# Mutating a minibinder against RusA

One valine on a strand of the target offers a binder two things at once: a greasy side chain to pack against and a backbone to hydrogen-bond with. That target is RusA, a crossover junction endodeoxyribonuclease. Every structure and outcome here came from computation, and none was measured.

Target sequence: MAKIDIVIPYPPSVNTYWRAVKGRVIISKRGREYRGAVDYAIRELDISGLPLLKRLRVVIKATMPDRRRRDIDNINKAALDALGYAGIFGDDEQIDDLRIIRGDVLSPGCLDIEITEIE

Starting 72-residue minibinder: EEEKVYTQVRRFSKVTPKLRKIIRKIMRLAGKLKDGFAQAVIDENNKVSIVPFTKSEKDVKKFEKLLEEAAQ

Computed backbone of the complex, before any changes:
Amino acid sequence: MAKIDIVIPYPPSVNTYWRAVKGRVIISKRGREYRGAVDYAIRELDISGLPLLKRLRVVIKATMPDRRRRDIDNINKAALDALGYAGIFGDDEQIDDLRIIRGDVLSPGCLDIEITEIE
Amino acid sequence: EEEKVYTQVRRFSKVTPKLRKIIRKIMRLAGKLKDGFAQAVIDENNKVSIVPFTKSEKDVKKFEKLLEEAAQ
Repeated sequence: MAKIDIVIPYPPSVNTYWRAVKGRVIISKRGREYRGAVDYAIRELDISGLPLLKRLRVVIKATMPDRRRRDIDNINKAALDALGYAGIFGDDEQIDDLRIIRGDVLSPGCLDIEITEIE
Repeated sequence: EEEKVYTQVRRFSKVTPKLRKIIRKIMRLAGKLKDGFAQAVIDENNKVSIVPFTKSEKDVKKFEKLLEEAAQ
């Protein structure tokens, strides 16, 4: 209940996770596949006590997939979308403390996400 | 859909440095496979659940080997 650590694959880039259609931004096929896989894996675990409904601290440590220039803020958007969709938390508004840490390069990358309920 | 998904859910009562290393190997394998995916969750009691899956029955056995190494 108070804390969980989740390890998930490095997400598709923001340029392939979302796409613009008629002036709107929607999730792409690659984005739907990624968050669907995260959702499937969470459901297989049948974790009780979800969604977390208190205020949250979220720390994302990213093992980068390569040395290309990448905006770590974009990792955050994909990861939170996937976790919220999977029902880990009810609304990303719950997040009072968010930290994104760029880690070492090791293909294919991954995310280590620590979620802690605060107060 | 019509394609089968092969998965091996495995749970461990306590996270250890050895298990964390195996989780890294599983994540690397999942990323190398065409249709591989893997996720791990460590709960507040340090219990670990690992969910690797793939659309290949042959490739899921590669995950099984790593999970057995973790159980030793």

The valine is the target's Val7. In the starting model, the binder's second strand paired with the strand carrying it, and the binder's first helix packed alongside. The binder's third strand lay against the target helix that includes Ala37, Tyr40 and Leu45. Each mutant was made from the best design so far, called the reference, and compared with it.

## F53W

The F53W mutant was predicted to bind far more weakly than the reference. Phe53, on the binder's third strand, packed against the target's Ala37 and Tyr40, and tryptophan reached the same residues. The contacts don't explain the loss, though the larger ring may have fitted poorly against the helix.

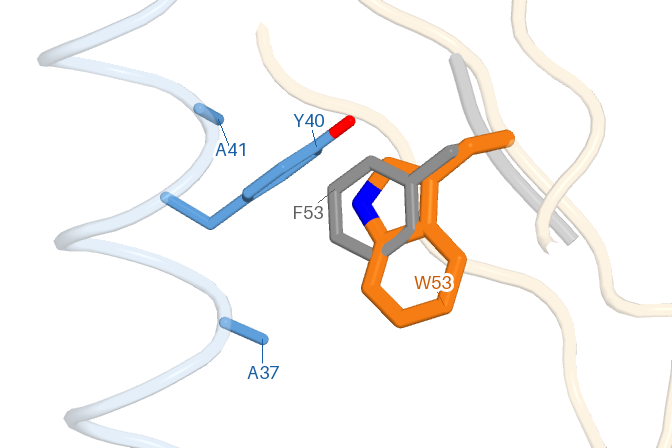
F53W beside the target's Ala37, Tyr40 and Ala41, with the old side chain in gray, the new one in orange and target residues in blue. In every panel, a dashed line is a polar contact in that particular model; the description keeps to bonds found in a majority of the models.

## V51F

With V51F applied, the modelled interaction weakened sharply. Val51, on the same binder strand, had rested on the target's Ala41, Glu44 and Leu45. The mutant could not be placed reliably on the target, perhaps because a space suited to valine had no room for an aromatic ring.

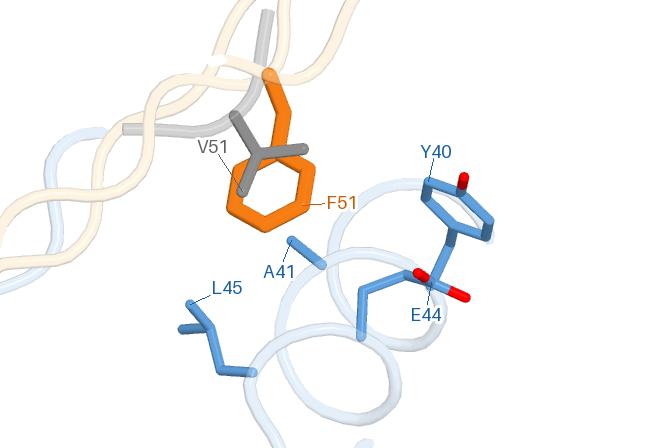
V51F with the target's Tyr40, Ala41, Glu44 and Leu45.

## M27L

The computed verdict on M27L was a large loss. Met27 reached from the binder's first helix to the target's Val7, Ile8 and Pro9, and with leucine there, no trustworthy binding arrangement emerged. Both residues are hydrophobic, so methionine's long, flexible, unbranched shape probably mattered.

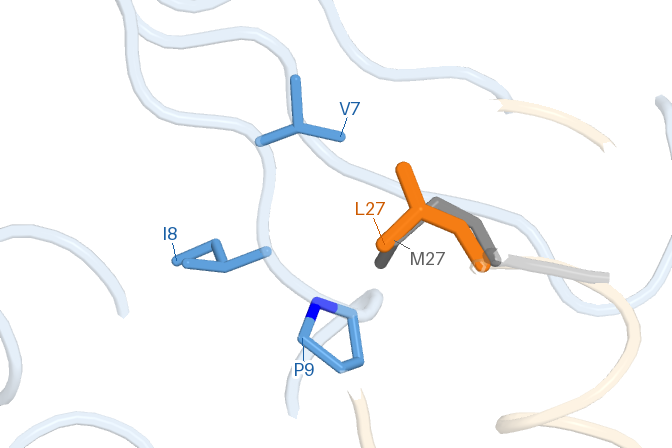
M27L, laid onto the earlier design's pose, with the target's Val7, Ile8 and Pro9.

## E44I

Between E44I and the reference, the predicted advantage went to the reference by a wide margin. The binder's loop residue Glu44 had packed on the target's Met1 and hydrogen-bonded to the backbone of Ala2 and Lys3. Isoleucine only packed against Ala2 and Lys3, a seemingly poor trade for those bonds.

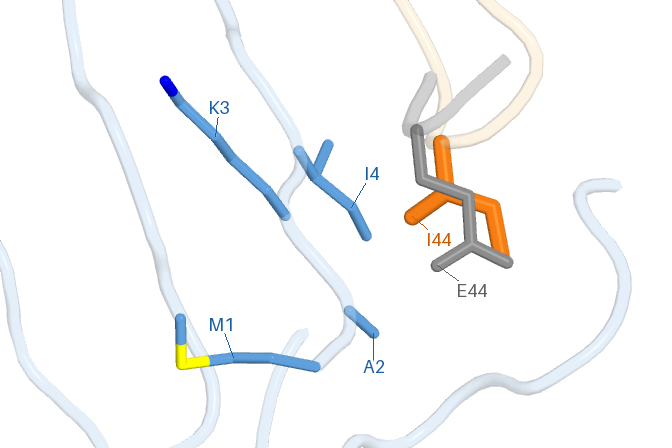
E44I with the target's Met1, Ala2, Lys3 and Ile4.

## T7P

For complex formation, T7P brought a predicted gain. Thr7, in a binder loop, had only grazed the target's Tyr40, whereas proline packed on both Tyr40 and the target's Glu44.

Other contacts shifted too. The binder's Val9 picked up the target's Glu44, Met27 reached the target's Cys110, and Phe53 added the target's Ala41. Meanwhile, the binder's Ile23 left the target's Val7, and Val51 left the target's Glu44. The benefit may therefore have come from the loop and interface resettling. T7P was carried forward.

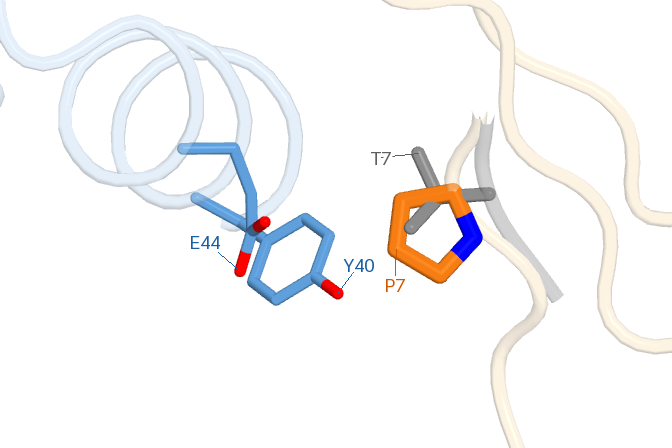
T7P with the target's Tyr40 and Glu44.

## Q39V

Set against the new reference, Q39V was predicted to bind more tightly. Gln39, on the binder's second strand, had packed among the target's Ile6, Ile8, Ala41 and Ile42. Valine kept just Ile8 and Ala41, and the binder's Val41 lost the target's Leu45.

Touching less can still be better. Valine favors strands and spares a polar amide from sitting among hydrophobic groups, either of which could explain the gain. The reference now carried T7P+Q39V.

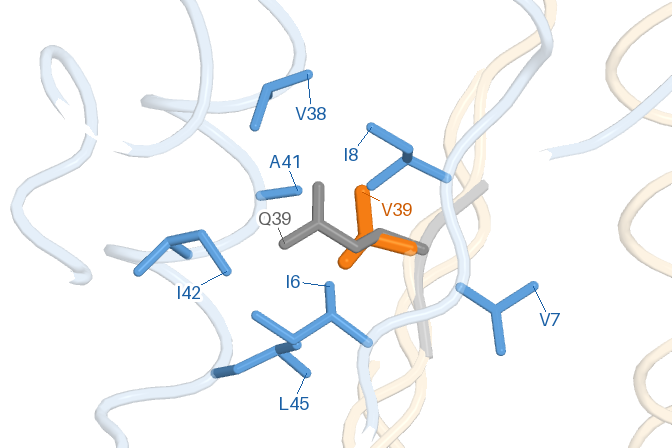
Q39V with the target's Ile6, Val7, Ile8, Val38, Ala41, Ile42 and Leu45.

## R11H

Under R11H, expected binding held about steady. Arg11, on the binder's first strand, hydrogen-bonded to the backbone of the target's Leu45, which the shorter histidine only brushed. That bond apparently contributed little, and the reference kept arginine.

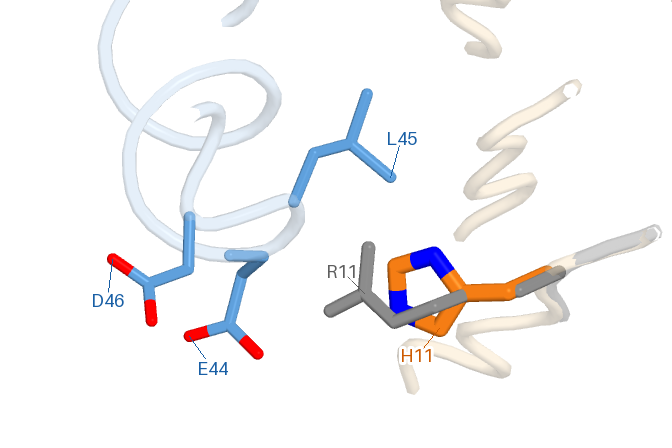
R11H with the target's Glu44, Leu45 and Asp46.

## R11T

The computed verdict on R11T was neutral. Threonine gave up the same hydrogen bond and made no lasting contact with the target. Exposed hydrogen bonds compete with water, which may be why this one was dispensable.

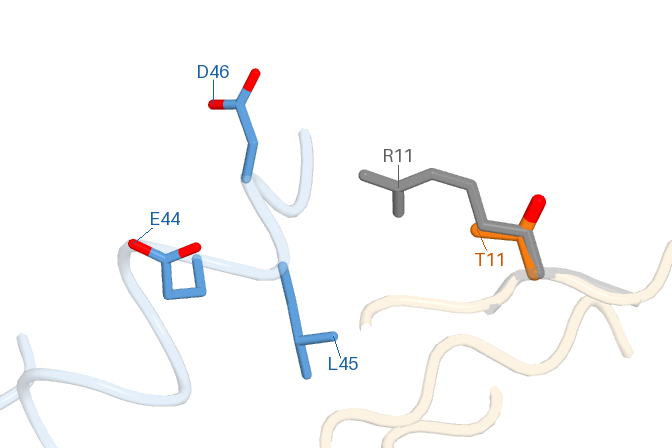
R11T with the target's Glu44, Leu45 and Asp46.

## P7G

P7G and the reference roughly tied in predicted binding. Glycine lost proline's packing on the target's Tyr40, while the binder's Val9 and Val39 both gained the target's Leu45. Those contacts may have compensated, or the earlier gain may have owed more to removing threonine than to adding proline. Pro7 stayed.

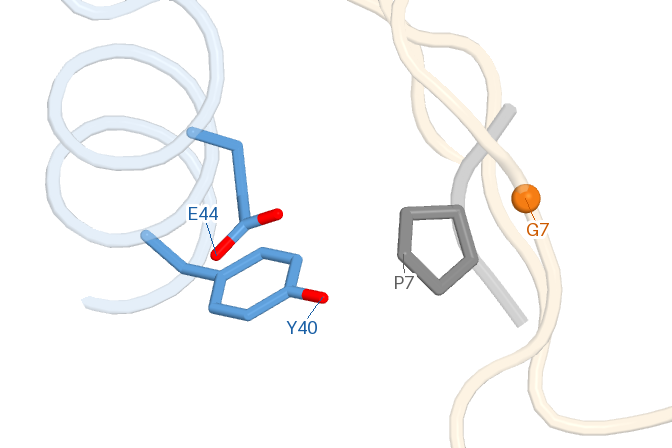
P7G with the target's Tyr40 and Glu44.

## R28K

R28K made no clear difference to modelled complex formation. From the binder's first helix, Arg28 packed on the target's Leu106 and Pro108 and hydrogen-bonded to the backbone of Ser107. Lysine kept only Pro108, and the binder's Met27 lost the target's Cys110. Arginine's extra hold on this target loop seemed optional.

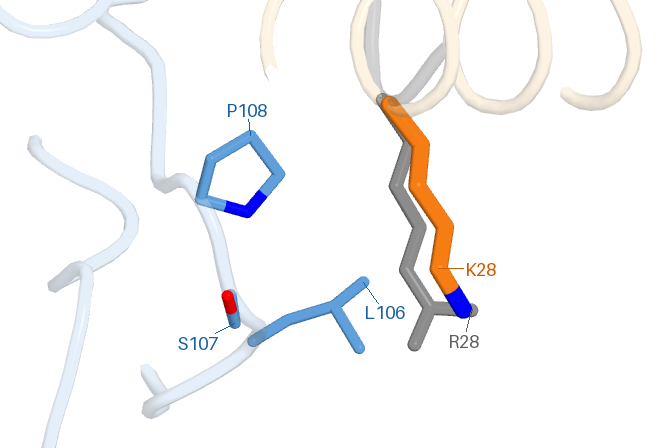
R28K with the target's Leu106, Ser107 and Pro108.

## A40L

Compared with the reference, A40L was expected to bind more weakly. Like Ala40 on the binder's second strand, leucine packed on the target's Val7 and paired with its backbone. Elsewhere, the binder's Val41 regained the target's Leu45, and Met27 lost the target's Cys110. The extra bulk may have disturbed neighboring packing, but the contacts give no clear cause.

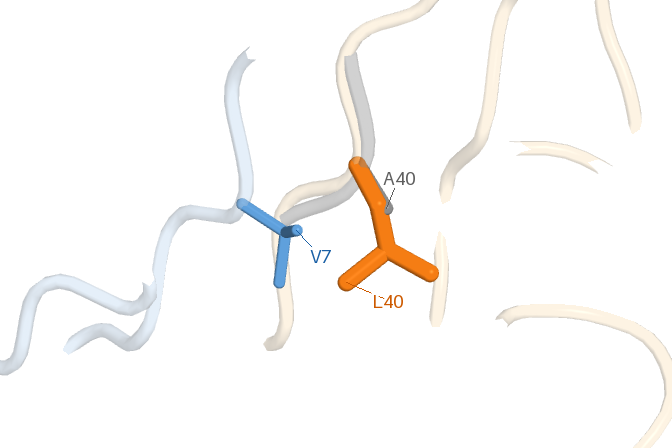
A40L with the target's Val7.

## V5F

When V5F was applied, predicted binding stayed much the same. Valine and phenylalanine both packed on the target's Tyr40 from this binder loop. The binder's Val9 lost the target's Glu44 and Met27 lost the target's Cys110, with no net sign of harm or of a bonus from pairing aromatic rings.

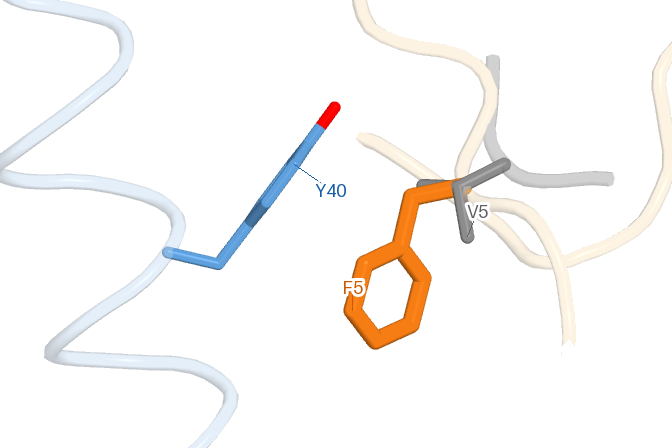
V5F with the target's Tyr40.

## V5I

V5I also earned a neutral computed verdict. Isoleucine took over valine's contact with the target's Tyr40, and nothing else changed. This loop position appeared to accept hydrophobic side chains of several sizes, and Val5 remained.

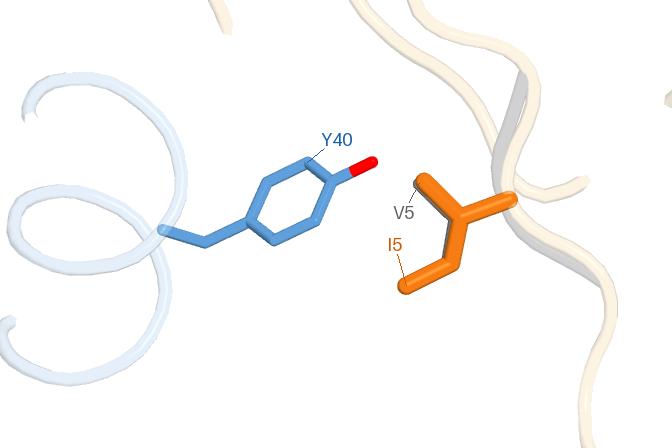
V5I with the target's Tyr40.

## V39A

Against V39A, the reference held a large predicted advantage. The binder's Val39 had packed on the target's Ile8 and Ala41, but alanine merely skimmed them, along with Val7 and Leu45. The binder's Val9 and Val41 gained the target's Leu45, and Phe37 gained the target's Ala41, while Phe53 lost the target's Ala37.

Alanine probably left a hollow that these shifts could not fill. Together with glutamine, it suggested that this spot needs both hydrophobic character and enough volume.

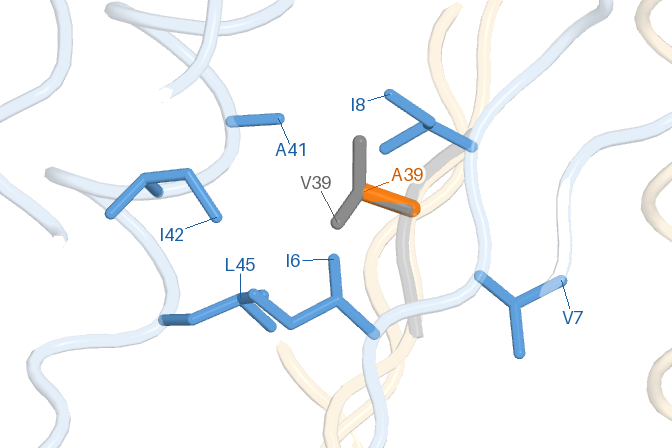
V39A with the target's Ile6, Val7, Ile8, Ala41, Ile42 and Leu45.

## V51T

The modelled consequence of V51T was a loss in complex formation. Threonine is nearly valine's shape, and it packed on the same target residues, Ala41 and Leu45. The likely cost was a hydroxyl against a nonpolar surface. Given the phenylalanine result, this binder position seemed sensitive to both size and polarity.

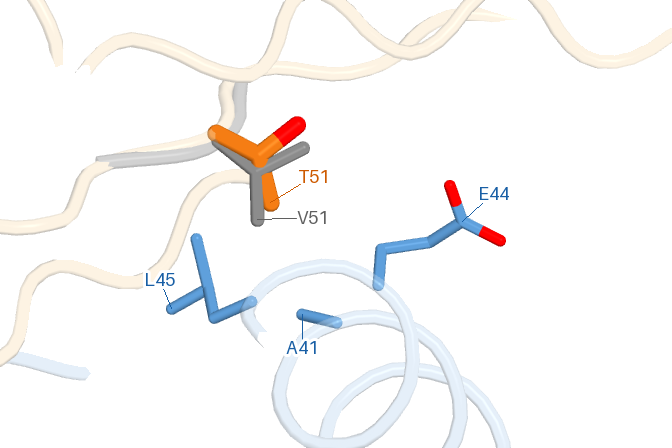
V51T with the target's Ala41, Glu44 and Leu45.

## K32R

The K32R mutant and the reference were predicted to bind about equally. Lys32, on the binder's first helix, lay at the fringe of the target's Ser107 and Pro108, and arginine only grazed Pro108. The binder's Ile42 also stopped packing on the target's Asp5. Swapping positive charges at the rim evidently mattered little.

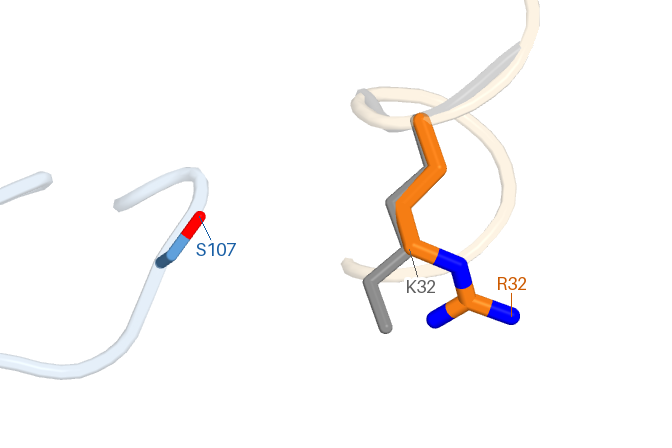
K32R with the target's Ser107.

## F37I

With F37I in place, computed binding fell steeply. Phe37, on the binder's second strand, spanned the target's Pro9, Tyr34, Ala37 and Val38, and isoleucine kept all but Tyr34. The binder's Met27 lost the target's Cys110 and Phe53 lost the target's Ala37, although Val41 gained the target's Leu45. A broad, flat ring probably filled this patch in a way that a branched chain could not.

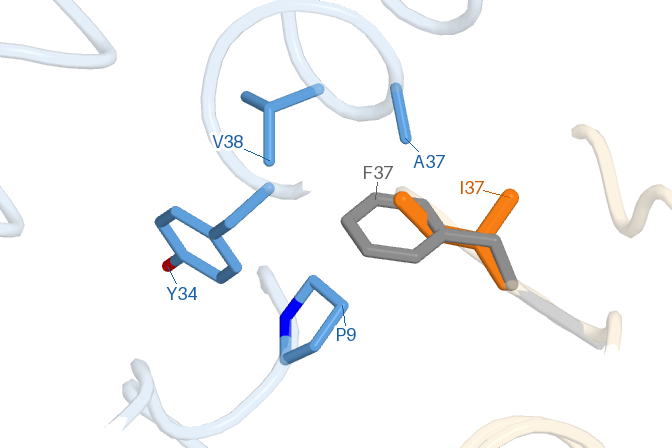
F37I with the target's Pro9, Tyr34, Ala37 and Val38.

## M27D

The predicted verdict on M27D was a loss. The binder's Met27 covered the target's Val7, Ile8, Pro9 and Cys110, while aspartate reached only Val7. A short, charged side chain is a poor match for this nonpolar surface. Since leucine also fared badly, methionine's reach and flexibility were plausibly what counted.

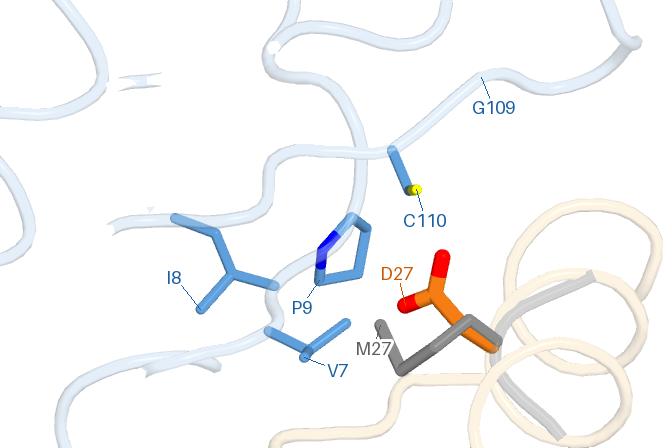
M27D with the target's Val7, Ile8, Pro9, Gly109 and Cys110.

## The final design: T7P+Q39V

The best design carried T7P+Q39V. It was predicted to bind far better than the starting design, and its interface was modelled with confidence.

Final sequence: EEEKVYPQVRRFSKVTPKLRKIIRKIMRLAGKLKDGFAVAVIDENNKVSIVPFTKSEKDVKKFEKLLEEAAQ

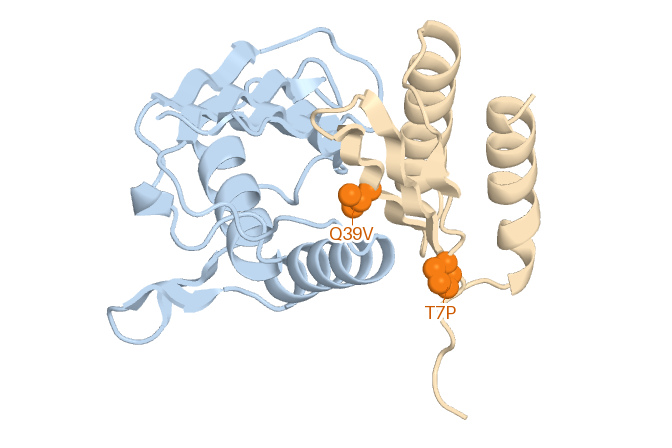
The final complex, with the target in pale blue, the binder in pale orange and the side chains that differ from the start as orange spheres.

## What RusA wants from a binder

The predictions favor a paired strand surrounded by closely fitted hydrophobic side chains. The binder's Ala40, Ile42 and Glu44 made backbone hydrogen bonds with the target's Val7, Asp5 and Lys3, respectively. Around that frame, the models preferred an aromatic ring at binder position 37, valine at 39 and 51, phenylalanine over tryptophan at 53, and a long, flexible methionine at 27.

The binder's edges were more forgiving. Positions 5, 11, 28 and 32 tolerated the mutations tried, and at 7, proline beat threonine while glycine roughly matched proline. The salt bridge from the binder's Arg24 to the target's Asp112 went untested.

The predictions argue against extra bulk at binder positions 40, 51 and 53, smaller side chains at 37 or than valine at 39, and polar groups at 27, 39 and 51. They also disfavor leucine at 27 and isoleucine at 44, so on this surface a side chain appears to need a close fit as well as suitable chemistry.